# Substitutions in a minibinder against a Bacteroidales response regulator

The target is a DNA-binding response regulator from Bacteroidales.

Target sequence: MRKIALIDVSSLESLAIRSILEGYPGVHARNFVSLDEIRGTDDSFECFIASVEELLRNLDFFLPRRNRVVAISRETGHSASGFATIGKDTDLTEILTVFDRILNKNNGNDENGELTARETEVLKELVSGLTVKEIADRLCISPSTVITHRKNISSKLGIRSISGLSLYALMNGII

Starting binder: SRKMELYEQILNIYLGMESARKAALKIIDGLSPKEQKKLIKAFRKFRAENMRKIADLKKKIAQ

Predicted starting complex, target first:
């Protein structure tokens, strides 16, 4: 079952969204008044459709999940730049394209572009200047396992150099 | 609302840092090791300044 969270959407918006979702097998929507109703529960939702206002109030939650979020705009004075957005002037073809893009990804999570906890540990040590052997010793894993993690990090981030990985780690708060 | 405007400013700061990071990643491998260290040092300062701005905005929102 593919679960979609609808957060701070009106009854009319919910009806329209649910009508579109009928075209996607196994998709089920749940309505929430705010993100606070989801906090503290297991985050099993594949995608989020939220008002611009609720999205902006909760950037720490929505920004890392940006590729799984659709913003509903109701006012011309506020925007969720960088997020897929639907408003009153969005034509039907564009609305359907947005939902198709969000729902037809092969995985409903962002794990292919997201480092695991172990990969994050390896990245921290790597940008600190440790060799493969030193990292292996510190993390109590084999050198071949470190090499595999390094390969996966580079593939996931599209970054091959230590300088690039250092910049990435710095700007994403890993170091 | 006024709170929404502050939240928009926070988002724009995050997107600006992302844009700057992406631009730097395109060129960093073509720089000398000395210039690479200089670029990374500049980005450490840049991130710290922007995170301070975000914290100040969050403080205003909490008022």
């Amino acid at each position: 079952m593919r679960k979609i969270a609808l957060i701070d959407v009106s009854s009319l918006e919910s009806l329209a969204i649910r009508s579109i979702l009928e075209g996607y097998p196994g998709v089920h929507a749940r309505n929430f008044v705010s993100l606070d109703e989801i906090r503290g529960t297991d985050d099993s939702f594949e995608c989020f459709i939220a008002s611009v206002e609720e999205l902006l109030r909760n950037l720490d939650f929505f920004l890392p999940r940006r590729n799984r979020v659709v913003a509903i705009s109701r006012e011309t004075g506020h925007s969720a730049s960088g997020f897929a957005t639907i408003g009153k002037d969005t034509d039907l073809t564009e609305i359907l394209t947005v939902f198709d893009r969000i729902l037809n990804k092969n995985n409903g999570n962002d794990e292919n572009g997201e480092l695991t906890a172990r990969e994050t540990e390896v990245l921290k040590e790597l940008v600190s200047g440790l060799t493969v052997k030193e990292i292996a010793d510190r993390l109590c894993i084999s050198p071949s396992t470190v090499i595999t993690h390094r390969k996966n990090i580079s593939s996931k981030l599209g970054i091959r150099s230590i300088s690039g990985l250092s910049l990435y780690a710095l700007m994403n708060g890993i170091i | 609302s006024r709170k929404m405007e502050l939240y928009e400013q926070i988002l724009n700061i995050y997107l600006g840092m992302e844009s700057a990071r992406k631009a730097a990643l395109k060129i960093i491998d073509g720089l000398s090791p000395k210039e690479q260290k200089k670029l990374i040092k500049a980005f450490r300062k840049f991130r710290a300044e922007n995170m301070r701005k975000i914290a100040d905005l969050k403080k205003k929102i909490a008022q």

All structures and binding changes described here are predictions, with no measurement behind them.

## E8R/I28A/I40Y/F46W

Against the starting binder, which serves as the first template, E8R/I28A/I40Y/F46W is predicted to be very harmful. Originally, binder E8 hydrogen-bonds to target H78 and S79, while binder I28 rests against target S163 and L167. Disturbing both while enlarging positions 40 and 46 may spoil the fit, but the variant cannot be placed reliably on the target, so the cause stays open.

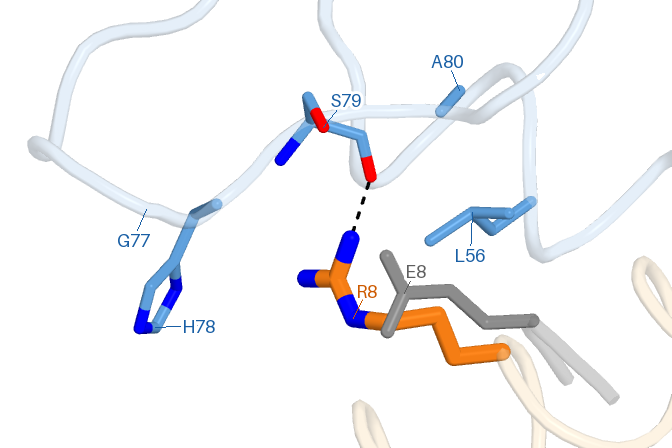
E8R near target H78 and S79, with the old side chain gray, the new one orange and target residues blue. Only one of the repeated predictions is pictured each time, with dashes for its possible hydrogen bonds; some don't hold up in repeat predictions, and the text doesn't count them.

## F43W

F43W is predicted to be harmful. On the binder's second helix, phenylalanine lies against target L167 and M171, whereas tryptophan keeps only M171. The larger ring probably fits this hydrophobic patch less well.

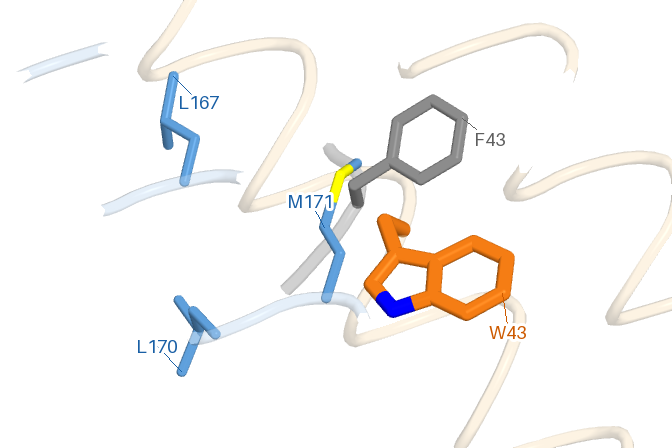
F43W beside target L167, L170 and M171.

## R21M/R44K

The pair R21M/R44K is predicted to be helpful and becomes the template. On the first helix, binder M21 keeps arginine's contacts with target Y168 and M171 and adds L167, which binder A24 and I40 now also reach. Binder K44 meets target L170 just as arginine does. Removing a charge from a greasy patch is a plausible explanation, although neither substitution is tested alone.

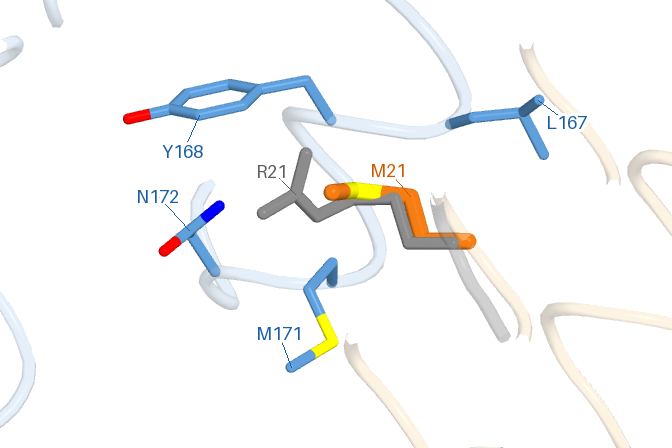
R21M among target L167, Y168 and M171.

## M4E/I28V/D29E/S32T

Together, M4E/I28V/D29E/S32T are predicted to be very harmful. No dependable complex emerges, leaving only the old contacts as clues. Binder M4 sits against target E53, which could repel a glutamate. Binder D29 hydrogen-bonds to target S161 and S163, a geometry that a longer side chain might miss.

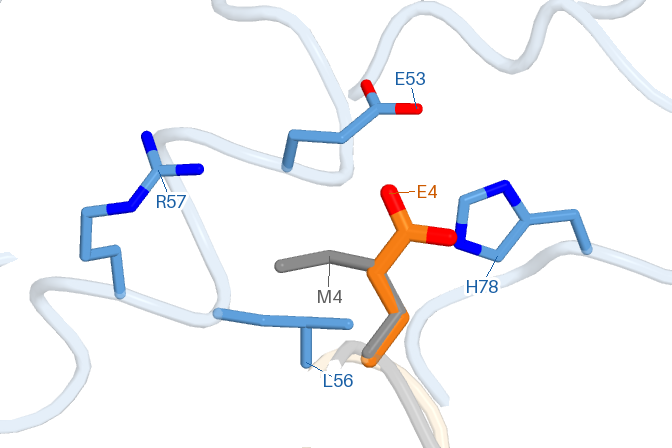
M4E near target E53, L56 and H78.

## E8Y/E18L

E8Y/E18L is predicted to be harmless but brings no gain, so the template stays. Binder Y8 retains the hydrogen bond to the backbone of target S79 and trades H78 for packing against L56. Binder L18 gives up the salt bridge to target R66, but binder K22 also ceases to sit near that like charge. These gains and losses may cancel.

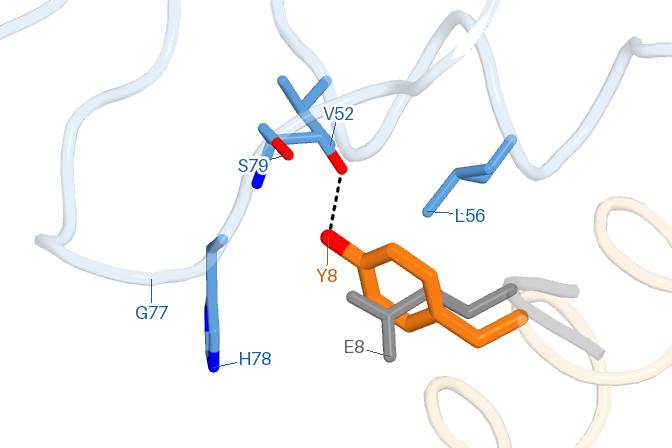
E8Y with target L56, H78 and S79.

## I40L

The substitution I40L is predicted to be harmful. This second-helix residue keeps target L167 but shifts from S163 to S166, and binder A24 loses its own contact with target L167. Since the two side chains are the same size, branching seems to matter here.

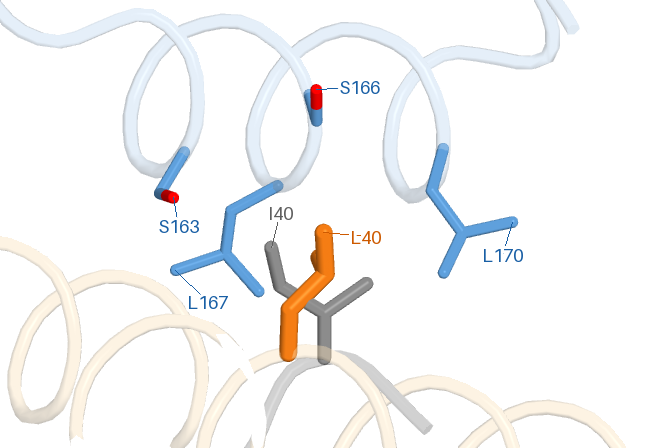
I40L beside target S163, S166 and L167.

## L11E/N12H/Y14R/A24V

The variant L11E/N12H/Y14R/A24V is predicted to be very harmful. In the template, binder L11 nestles among target L56, L59 and L63. Burying a carboxylate there would probably be costly, though with several substitutions and no trustworthy model of the complex, that remains an inference.

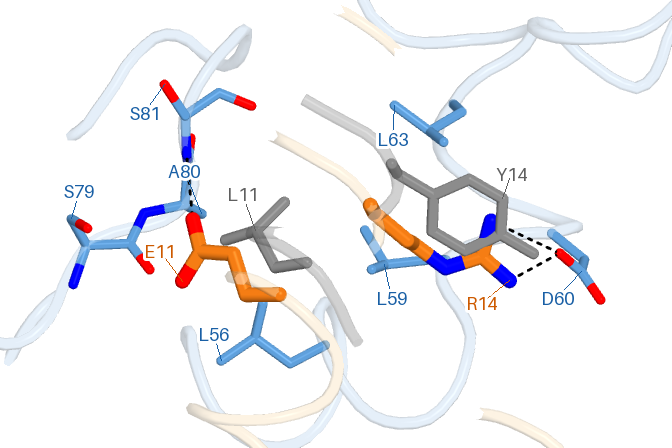
L11E and Y14R facing target L56, L59, D60 and L63.

## I40W

I40W is predicted to be very harmful. Tryptophan leaves target S163 and spreads across S166, L167, L170 and I175. Farther away, binder E8 and Y14 lose their hydrogen bonds to target H78 and D60, respectively. The bulky ring may gain local contact at the price of shifting the whole binder.

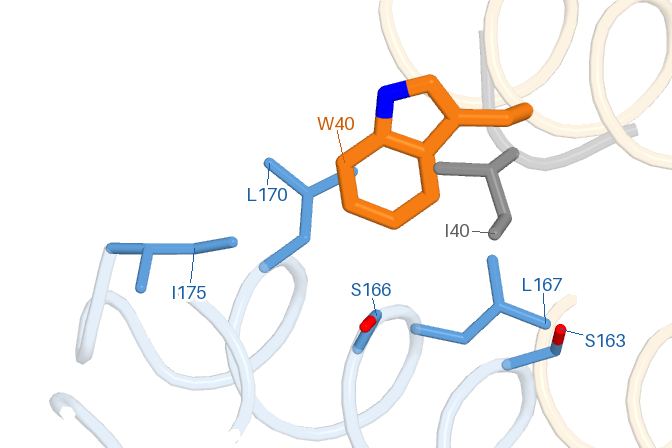
I40W against target S166, L167, L170 and I175.

## M17F

On the first helix, M17F is predicted to be very harmful. Methionine presses against target M171, whereas phenylalanine only grazes it and L170. Binder M21 also loses target Y168, and binder D29 loses its hydrogen bond to target S163. A rigid ring may be unable to settle where the flexible chain does.

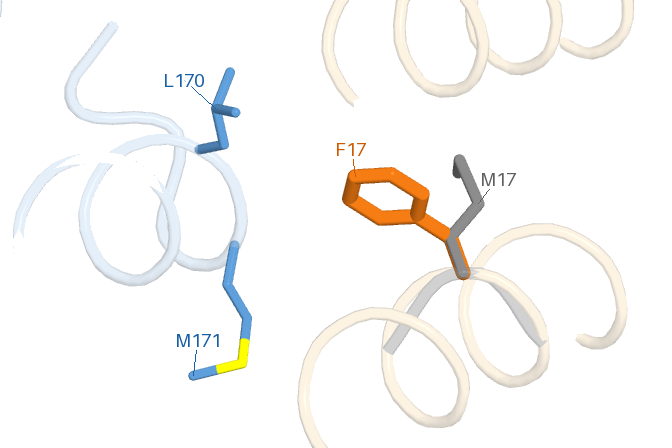
M17F next to target L170 and M171.

## I10V/N12K/Y14L/M17A

Combining I10V/N12K/Y14L/M17A is predicted to be very harmful. The shorter binder residues V10 and A17 hardly reach target L59 and M171, respectively. Binder L14 keeps target L63 but cannot hydrogen-bond to D60, and binder K12 finds no lasting partner. The losses probably add up along the first helix.

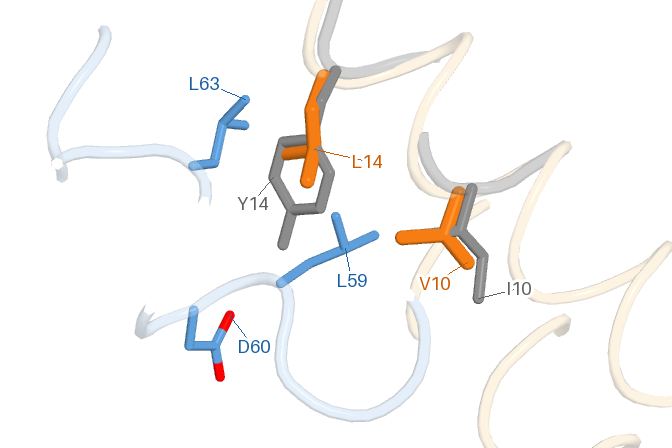
Y14L and I10V near target L59, D60 and L63.

## L11N

L11N is predicted to be helpful and is carried into the template. Asparagine still touches target L56 and L59, gives up L63 and A80, and forms a hydrogen bond to the backbone of S81. This position lies between a target helix and loop, so a neutral amide may pay its way by bonding to the loop. Binder K22 also moves clear of target R66, though binder Y14 loses its bond to target D60.

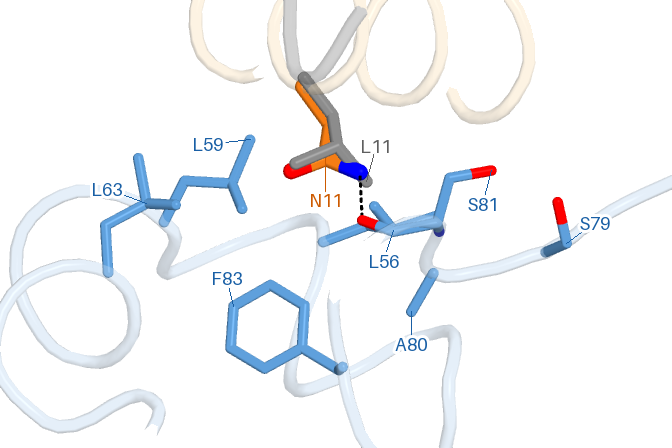
L11N between target L56, L59 and S81.

## F43M

The change F43M is predicted to be harmless, with no benefit, and is not kept. Methionine covers target L167 and M171, as phenylalanine does. Taken with F43W, this suggests that reaching both matters more than being aromatic.

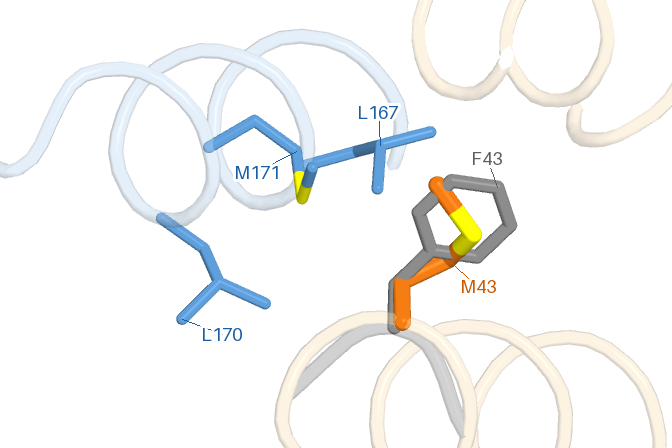
F43M alongside target L167, L170 and M171.

## Y7L

Y7L is predicted to be harmful. Leucine retains tyrosine's contacts with target L56 and R57, so the immediate partners do not explain the result. The cost may lie elsewhere: binder I10 loses target L59, and binder K58 loses its salt bridge to target D60.

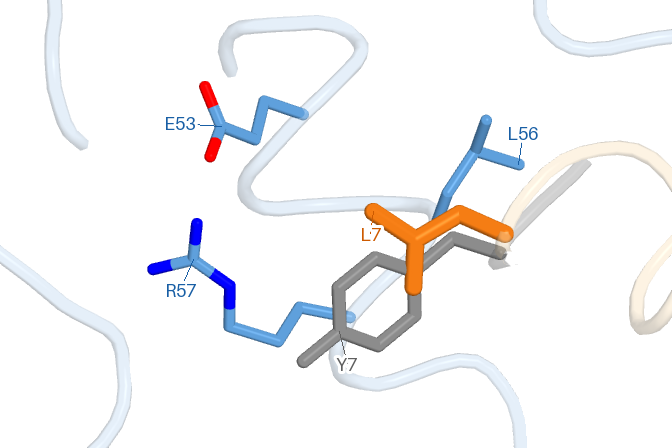
Y7L by target E53, L56 and R57.

## M4F

Near the binder's N-terminus, M4F is predicted to be harmful. The ring keeps target L56 and H78 and exchanges E53 for V52. Meanwhile, binder E8 loses both its packing and its hydrogen bond with target H78, suggesting that phenylalanine crowds a useful neighbor.

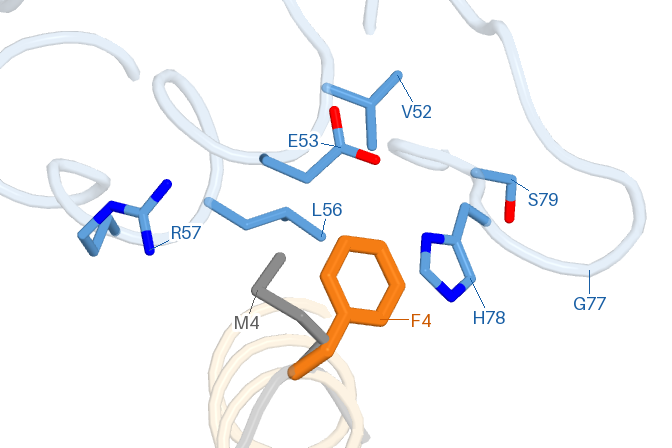
M4F among target V52, E53, L56 and H78.

## M4L/E5S/N11L/Y14K

The set M4L/E5S/N11L/Y14K is predicted to be helpful and becomes the template. Binder K14 keeps contact with target L63 and adds a salt bridge to D60. Restored binder L11 gives up the backbone hydrogen bond but fills the site lined by target L56, L59, L63, A80, S81 and F83. Binder L4 meets target E53, R57 and H78, while position 5 stays peripheral.

Charge pairing and fuller packing may both contribute. Because the substitutions arrive together, this does not show that leucine alone beats asparagine at position 11.

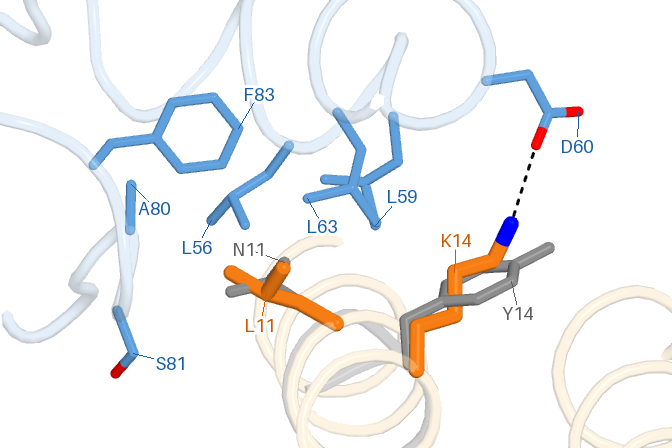
N11L and Y14K with target L59, D60, L63, S81 and F83.

## L11F/L25E

L11F/L25E is predicted to be very harmful. The variant has no reliable bound arrangement to inspect. Phenylalanine may overfill the site of binder L11, and glutamate puts a charge where binder L25 lies against target I159, G164 and L167. Either could be responsible.

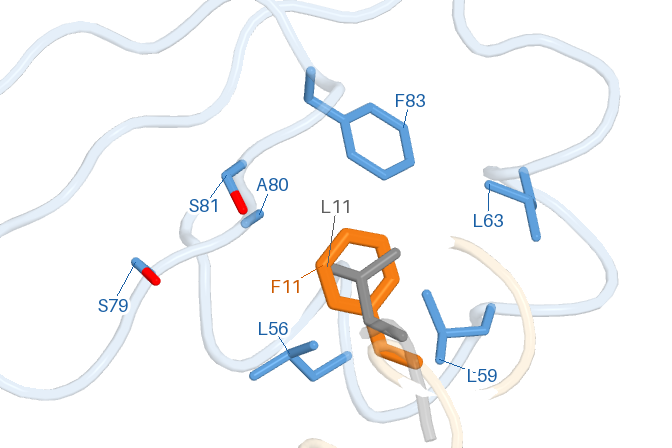
L11F near target L56, L59, L63 and F83.

## I28P/F46A

The pairing I28P/F46A is predicted to be very harmful. Binder position 28 lets go of target S163 and L167, and position 46 releases target M171. Binder M21 loses target L167 and Y168 too. Proline may distort the first helix, but its effect cannot be separated from that of removing the ring.

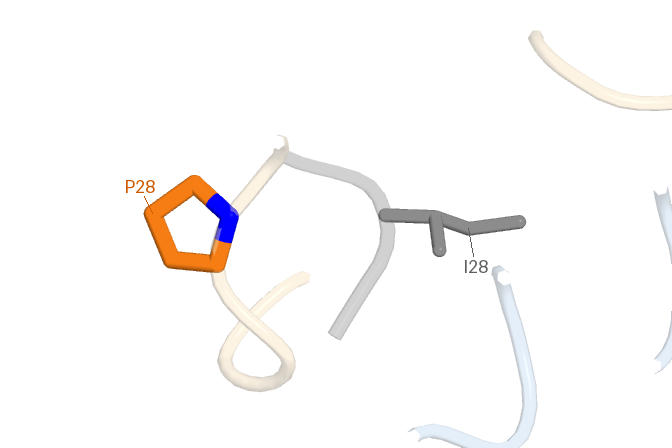
I28P, with the old binder laid onto the new pose and no target residue near enough to draw.

## The resulting design

The best design carries M4L/E5S/Y14K/R21M/R44K and is predicted to bind far better than the starting binder.

Final sequence: SRKLSLYEQILNIKLGMESAMKAALKIIDGLSPKEQKKLIKAFKKFRAENMRKIADLKKKIAQ

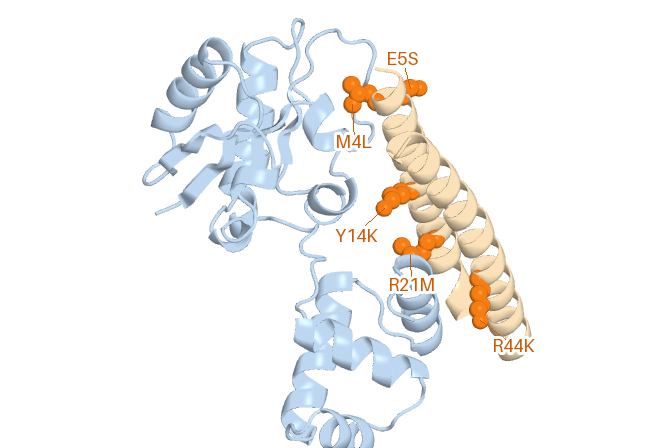
The final complex, with the target pale blue, the binder pale orange and side chains that differ from the start as orange spheres.

## What this target wants from a binder

The predictions favor covering two hydrophobic patches. Around target L56, L59 and L63, they favor binder Y7 and I10, with either leucine or a hydrogen-bonding asparagine at 11. Around target L167 and M171, they favor binder M17, M21, L25, I28 and I40, with phenylalanine or methionine at 43. Support for positions 10, 21, 25 and 28 comes only from contacts and combined substitutions.

Polar partners border these patches in the best model: binder E8 with target H78 and S79, binder K14 with target D60, and binder D29 with target S161 and S163. The salt bridge from binder E18 to target R66 appears dispensable, at least alongside E8Y.

The predictions disfavor bigger aromatic side chains at binder positions 4, 17, 40 and 43, even when these add local contacts. More tentatively, they also argue against glutamate at 4, 11 or 25, proline at 28, and shortening several contacting side chains at once.